Client: The target is the biotin carboxyl carrier protein of a Clostridium acetyl-CoA carboxylase. Its sequence is: MYKKIQIQNFNKEDKREDKIITDVEENFNVVKSPIVGTFYKSSGPKQDPFVKIGHKVKKGEVLCIVEAMKLMNEIESEFEGEVVEILAKDGEMVEYGEPLIKIKYNLCINQ

My starting design, a 65-residue minibinder, is: QNAYYEIYKRLSKEGKRAFIRMLKAKVDSMDLSEERRREYVRYFMRLQAEPTRENMDAFVALLEQ

Where does it sit?

Consultant: Against target loop residues I35, V36, M69, K70, E95 and Y96, and strand residues A68, L71 and N73. The site is largely hydrophobic, with charges at K70 and E95, and the binder faces it mainly with helices 2 and 3. Every structure and outcome here is a computed prediction, with no laboratory measurement behind it. Each variant is compared with the best design so far, the reference.

Client: Are the binder swaps V27L, R37Q and F44R together beneficial, detrimental or neutral?

Consultant: Strongly detrimental, by prediction. In the reference, binder V27 touches target M69, R37 hydrogen-bonds to M69's backbone, and F44 covers target I35, V36 and M69. The variant cannot be placed reliably. Putting a charge in that greasy patch could be costly, but no single swap can be blamed.

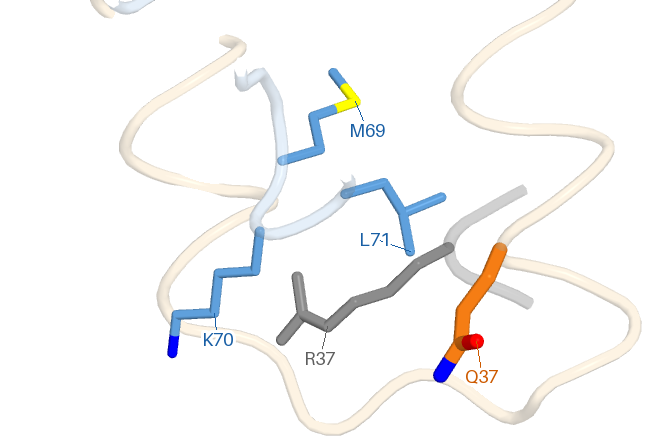
R37Q, overlaid on the earlier pose near target M69, K70 and L71, with the old side chain gray, the new one orange and target residues blue. Each close-up shows one of several predicted models, with close polar atoms joined by dashes; the description keeps to bonds found in a majority of the models.

Client: How should Q48Y rank against the reference?

Consultant: Far below it in predicted binding. Binder Q48, in helix 3, lies against target I35 and Y96 and hydrogen-bonds to the backbone of V36. The variant's pose is uncertain, but a rigid tyrosine probably cannot reproduce the bond made by glutamine's slender amide.

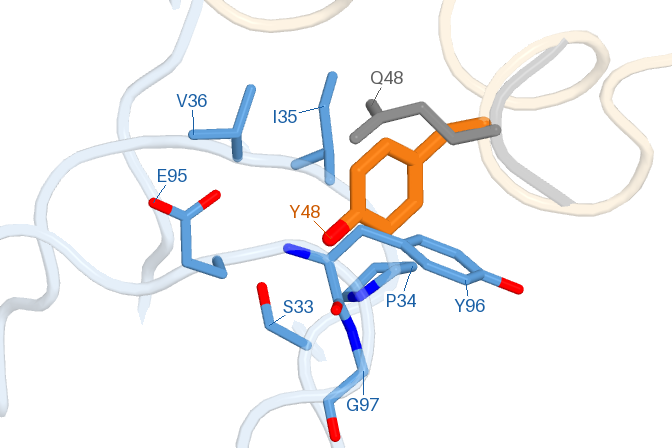
Q48Y, overlaid on the earlier pose near target I35, V36 and Y96.

Client: True or false: R37I would favor binding.

Consultant: False; it is predicted to disfavor it. Binder R37, in helix 3, rests along target K70 and L71 while bonding to M69's backbone. Isoleucine removes the positive charge beside K70, but its side chain cannot hydrogen-bond. With no dependable pose, I can only infer that the bond outweighs the repulsion.

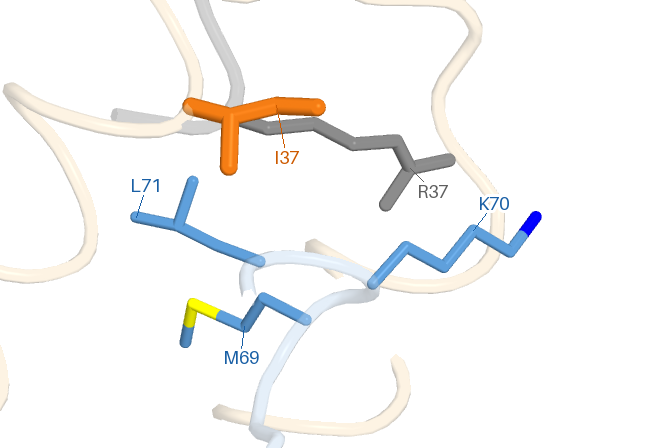
R37I beside target M69, K70 and L71.

Client: Would F59S hurt how the binder sticks?

Consultant: Yes, it's predicted to hurt. Binder F59 reaches target M69 from helix 4. The variant's position is unresolved, though a small polar serine would offer little hydrophobic surface, either to M69 or to the binder's own helices.

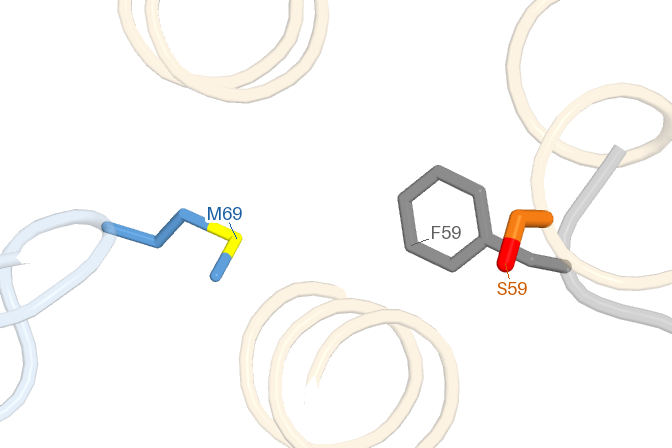
F59S near target M69.

Client: Is R38F an upgrade?

Consultant: No, it's a large predicted downgrade. Binder R38, in helix 3, leans on target L71. Phenylalanine might seem a natural partner for leucine, yet no trustworthy pose emerges. Perhaps this spot suits a flexible chain with a water-friendly tip.

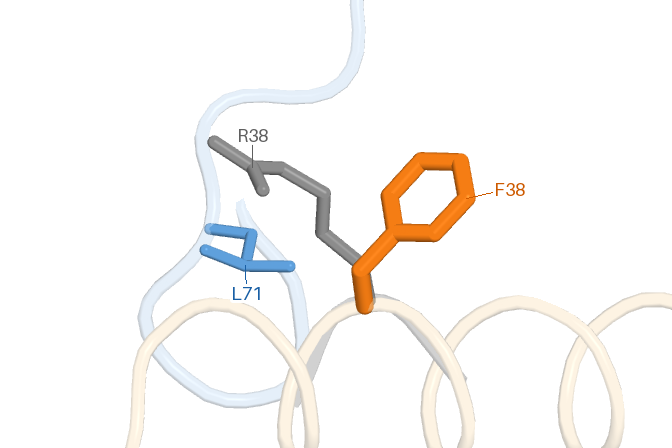
R38F, overlaid on the earlier pose beside target L71.

Client: Does a variant with R37N, F44M and Q48M gain or lose affinity?

Consultant: It loses a great deal of predicted affinity, and its placement is unclear. Asparagine has less reach than binder R37, methionine replaces the F44 ring over target I35, V36 and M69, and position 48 gives up its amide. The backbone bonds to target M69 and V36 are both at risk, but the effects cannot be separated.

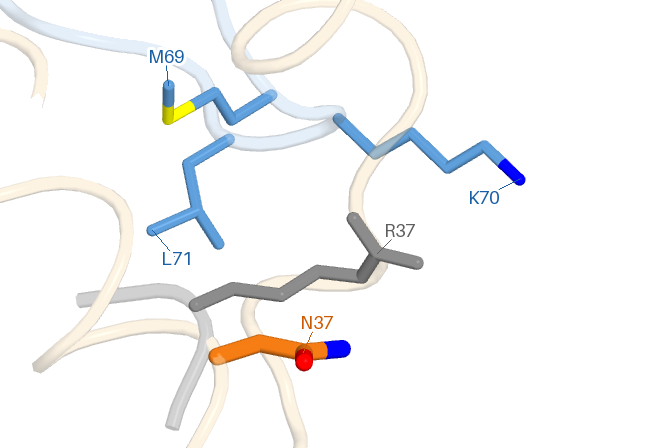
R37N, overlaid on the earlier pose near target M69, K70 and L71.

Client: Which label fits F59M: beneficial, detrimental or neutral?

Consultant: Detrimental, as modelled. Methionine keeps binder position 59 hydrophobic, but no firm pose shows whether it still meets target M69. Since serine also falls short, the ring's shape may matter, at the interface or within the fold.

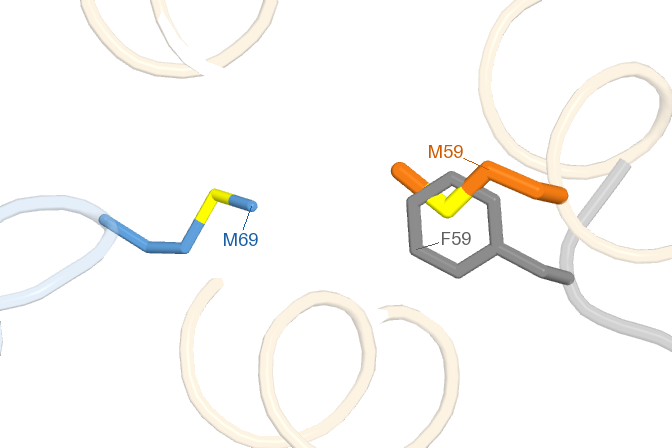
F59M near target M69.

Client: Where does Y40W rank?

Consultant: Below the reference in the predictions. Binder Y40, in helix 3, only grazes target M69. Tryptophan offers more surface, but the variant gives no reliable arrangement. The larger ring may be hard to accommodate.

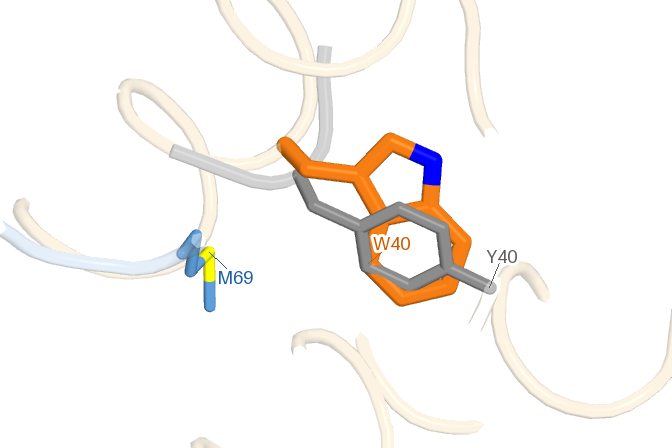
Y40W near target M69.

Client: True or false: combining K24R, D28L and F44Y would favor binding.

Consultant: False; it is expected to disfavor binding sharply. In helix 2, binder K24 touches target A68 and D28 has a backbone hydrogen bond with target K70. The variant enlarges position 24, removes the acid near K70 and adds a hydroxyl to F44's hydrophobic contact. Its pose is undetermined, and any of these could contribute.

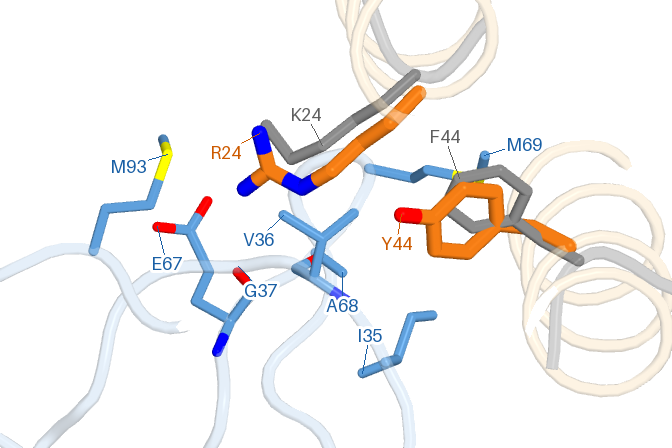
K24R and F44Y, overlaid on the earlier pose near target I35, V36, A68 and M69.

Client: Would K24G hurt?

Consultant: No, it's predicted to help, actually. Lysine's contact with target A68 disappears and glycine merely brushes M69, while binder R21 gains contact with target V36. Glycine usually destabilizes a helix, so I infer that shedding the long side chain lets helix 2 settle better against the target. This becomes the reference.

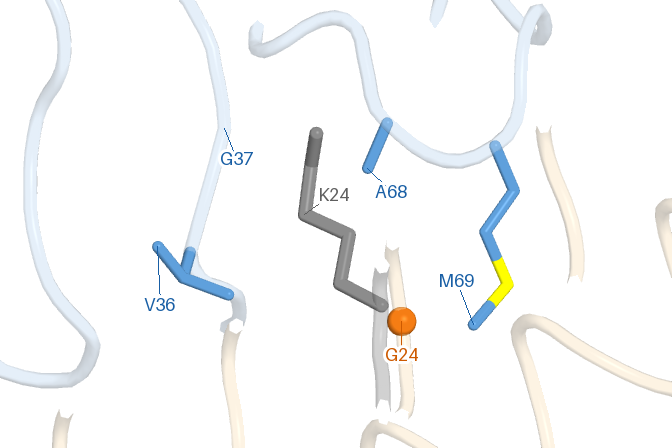
K24G near target V36, A68 and M69.

Client: Is Y40F an upgrade on that?

Consultant: Yes, a predicted upgrade. Binder position 40 goes from a glancing touch to a proper contact with target M69. Without its hydroxyl, the ring probably sits more comfortably beside that nonpolar side chain. The reference now carries K24G and Y40F.

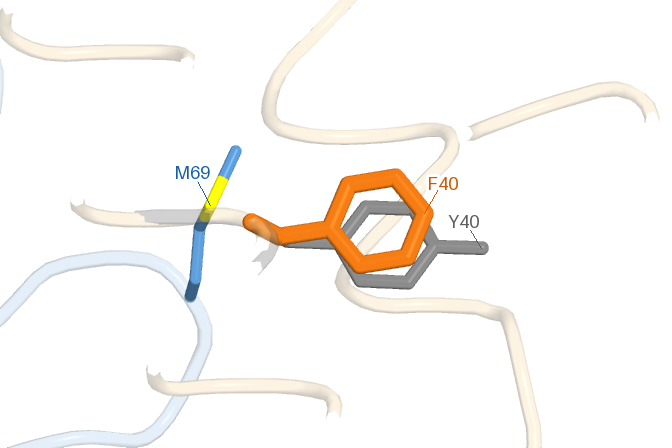
Y40F beside target M69.

Client: Does K9S gain or lose affinity?

Consultant: Neither; predicted affinity is about the same. Binder position 9 lies in helix 1, and neither lysine nor serine makes lasting contact with the target. The reference keeps K9.

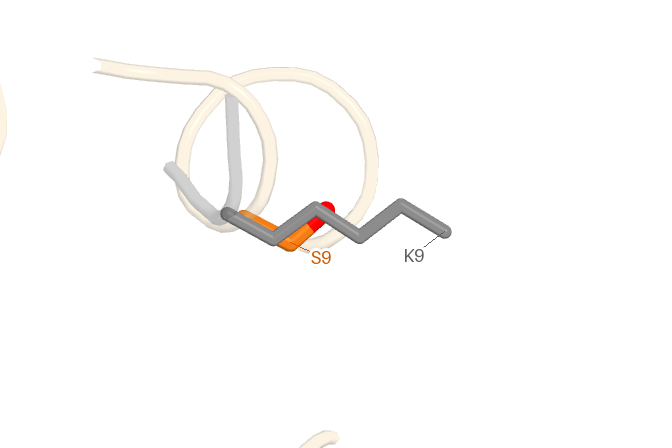
K9S, with no target residue close enough to be shown.

Client: How would you label G24A, D28E and R38K together?

Consultant: Strongly detrimental in the prediction. Binder A24 skims target M69 as glycine does, and K38 meets L71 as arginine does. E28 keeps the backbone bond with target K70 and adds contact with M69 and K70, while binder V41 picks up L71. However, binder F40 and F59 lose M69, and A49 loses target Y96. The longer acid might shift the binder, but this variant doesn't isolate it.

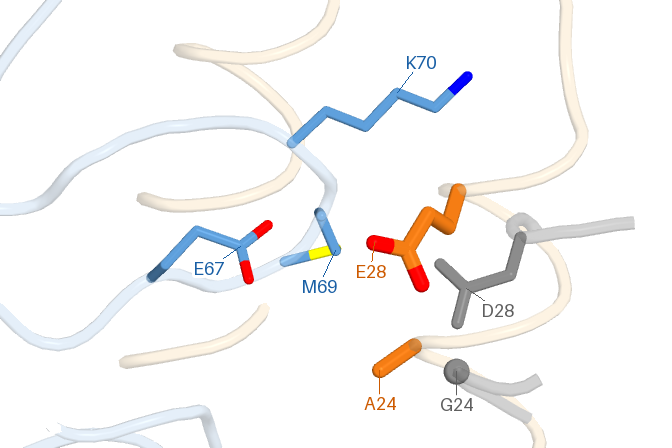
D28E and G24A near target E67, M69 and K70.

Client: How should R38W rank?

Consultant: Below the reference, as computed. Tryptophan at binder position 38 keeps the contact with target L71 and adds N73, so the contacts don't explain the drop. With R38F, it suggests that aromatic rings suit this position poorly.

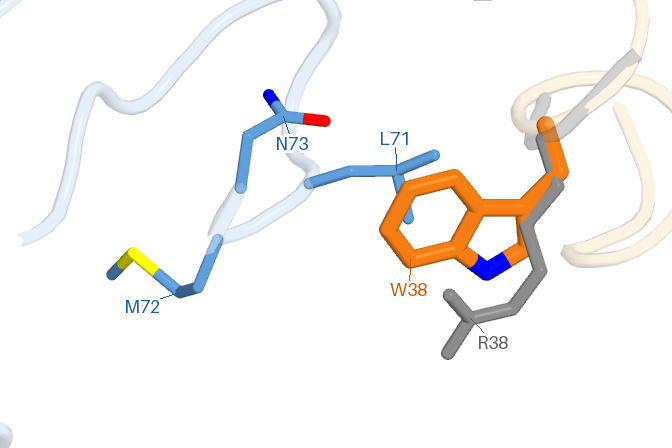
R38W beside target L71, M72 and N73.

Client: True or false: R37L with M45I and A49K would favor binding.

Consultant: False; predicted binding is much weaker. Binder L37 still touches target K70 and L71 but lacks the bond to M69's backbone. I45 keeps target I35 and loses P34, and K49 hardly reaches Y96, which alanine sits against. Binder M30 gains a backbone bond with K70, while F40 loses M69. Several contacts fade at once, so the blame can't be assigned.

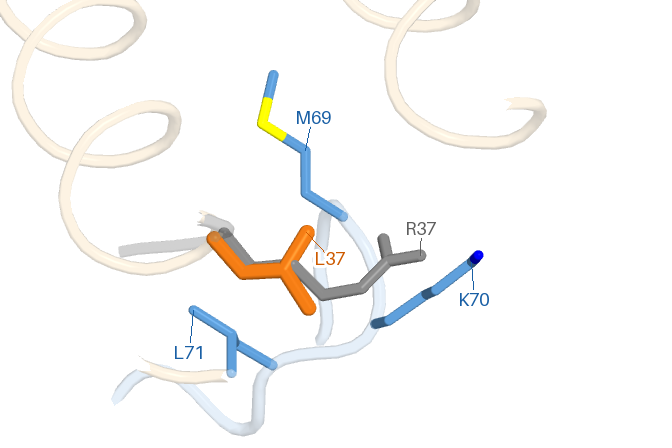
R37L beside target M69, K70 and L71.

Client: Would G24A, R38K and F44M together hurt?

Consultant: No, they should help, according to the prediction. Binder A24 now nestles against target M69, K38 keeps L71, and M44 holds I35 and M69 while giving up V36. Binder D28 adds contact with target K70 and a bond to its backbone, and V41 gains L71, although Q48 loses I35 and F59 loses M69. This becomes the reference.

G24A and R38K also appear in the poor variant with D28E, so the difference lies in keeping D28, introducing M44, or both. F44M likewise appears in an earlier poor combination, so the credit belongs to the set.

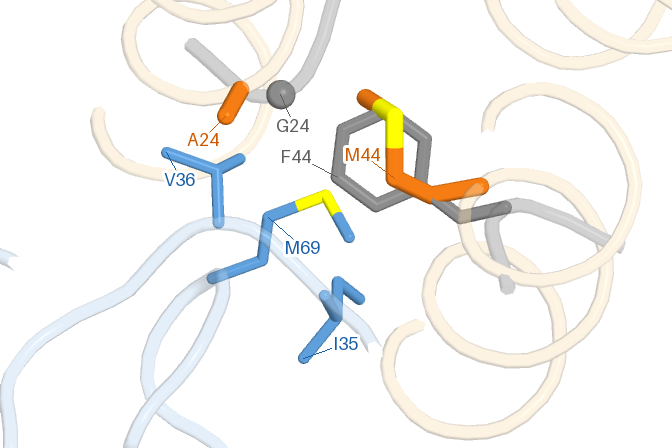
F44M and G24A near target I35, V36 and M69.

Client: Is K38Q with Q48I and A49D an upgrade?

Consultant: No, it's a steep predicted downgrade. Binder Q38 retains target L71. I48 touches I35 and Y96 but cannot make glutamine's bond to V36's backbone, and D49 loses alanine's faint touch on Y96. Binder R17 and I20 gain contact with Y96, R17 also bonding to its backbone, while D28 loses its side-chain bond to K70's backbone. The missing V36 bond would fit the Q48Y result, though it isn't isolated here.

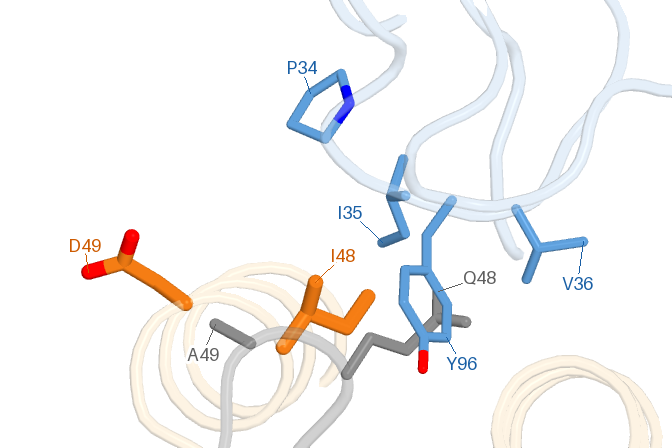
Q48I and A49D near target P34, I35, V36 and Y96.

Client: Does F40R gain or lose affinity?

Consultant: Neither; modelled affinity is roughly conserved. Arginine at binder position 40 only skims target M69, and D28's side chain loses its bond to K70's backbone, but binder F59 regains M69. That may compensate, and it suggests the ring is dispensable in this background. F40 stays.

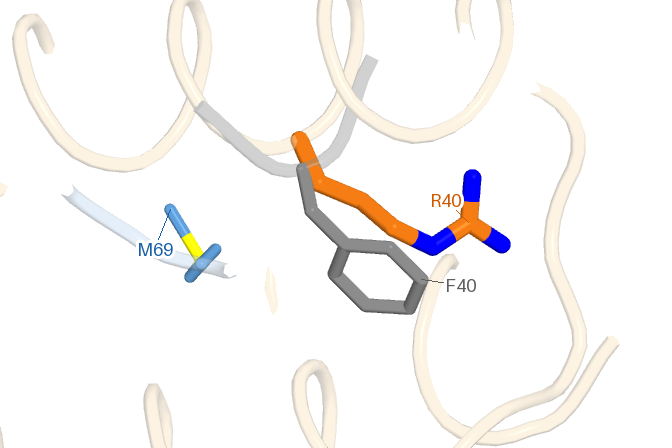
F40R near target M69.

Client: Is R37Y beneficial, detrimental or neutral?

Consultant: Strongly detrimental, by prediction. Binder Y37 hydrogen-bonds to target K70 and touches K70 and L71, and M30 gains a backbone bond with K70. But arginine's bond to M69's backbone is gone, and binder F40 loses M69, as in the variant containing R37L. Arginine probably helps hold this target loop in position against the binder.

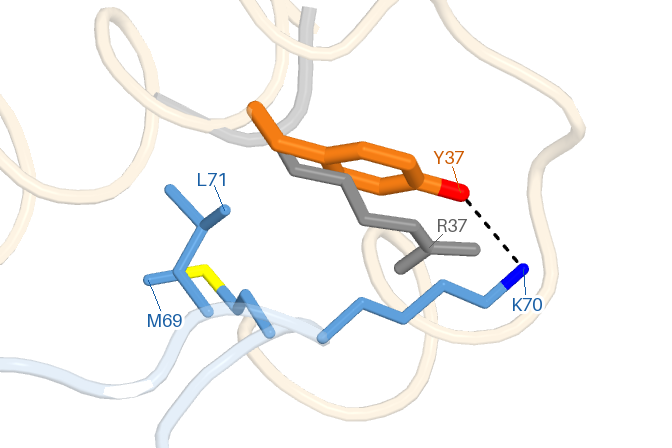
R37Y beside target M69, K70 and L71.

Client: Which design is best overall?

Consultant: The one carrying K24A, R38K, Y40F and F44M relative to the start. It ranks far above the starting design, with a confidently predicted interface. Its sequence is: QNAYYEIYKRLSKEGKRAFIRMLAAKVDSMDLSEERRKEFVRYMMRLQAEPTRENMDAFVALLEQ

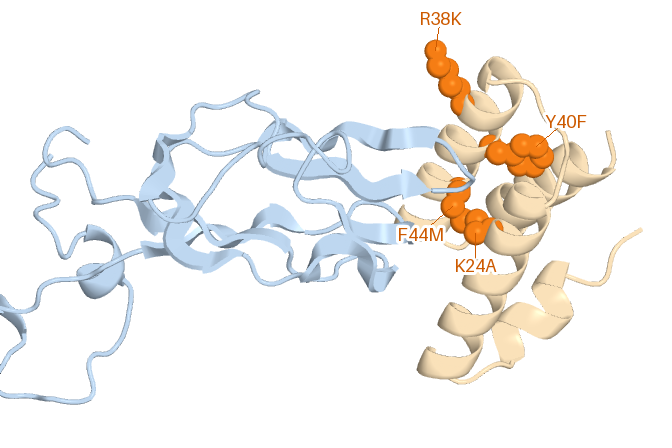
The final complex, with the target pale blue, the binder pale orange and side chains that differ from the start as orange spheres.

Client: So what does this target want from a binder?

Consultant: The predictions favor a close, nonpolar fit around target M69, supplied by binder A24, V27, F40, V41 and M44, with M44 and M45 covering target I35. Position 24 does best small. At 40, phenylalanine beats tyrosine and tryptophan falls below it, though arginine is tolerated in the final background.

They also favor polar side chains that reach the target's backbone: binder R37 to M69, Q48 to V36 and D28 to K70. Every variant replacing one of these ranks lower, though only 37 and 48 are changed alone. Binder R21 keeps its salt bridge with target E95 in the final design, but no swap tests it.

At binder position 38, the predictions favor a flexible lysine or arginine against target L71, so avoid aromatic rings there. Be cautious about replacing F59, even though its target contact comes and goes. And avoid trading a bond to the target's backbone for more hydrophobic bulk, even to remove a like charge beside target K70.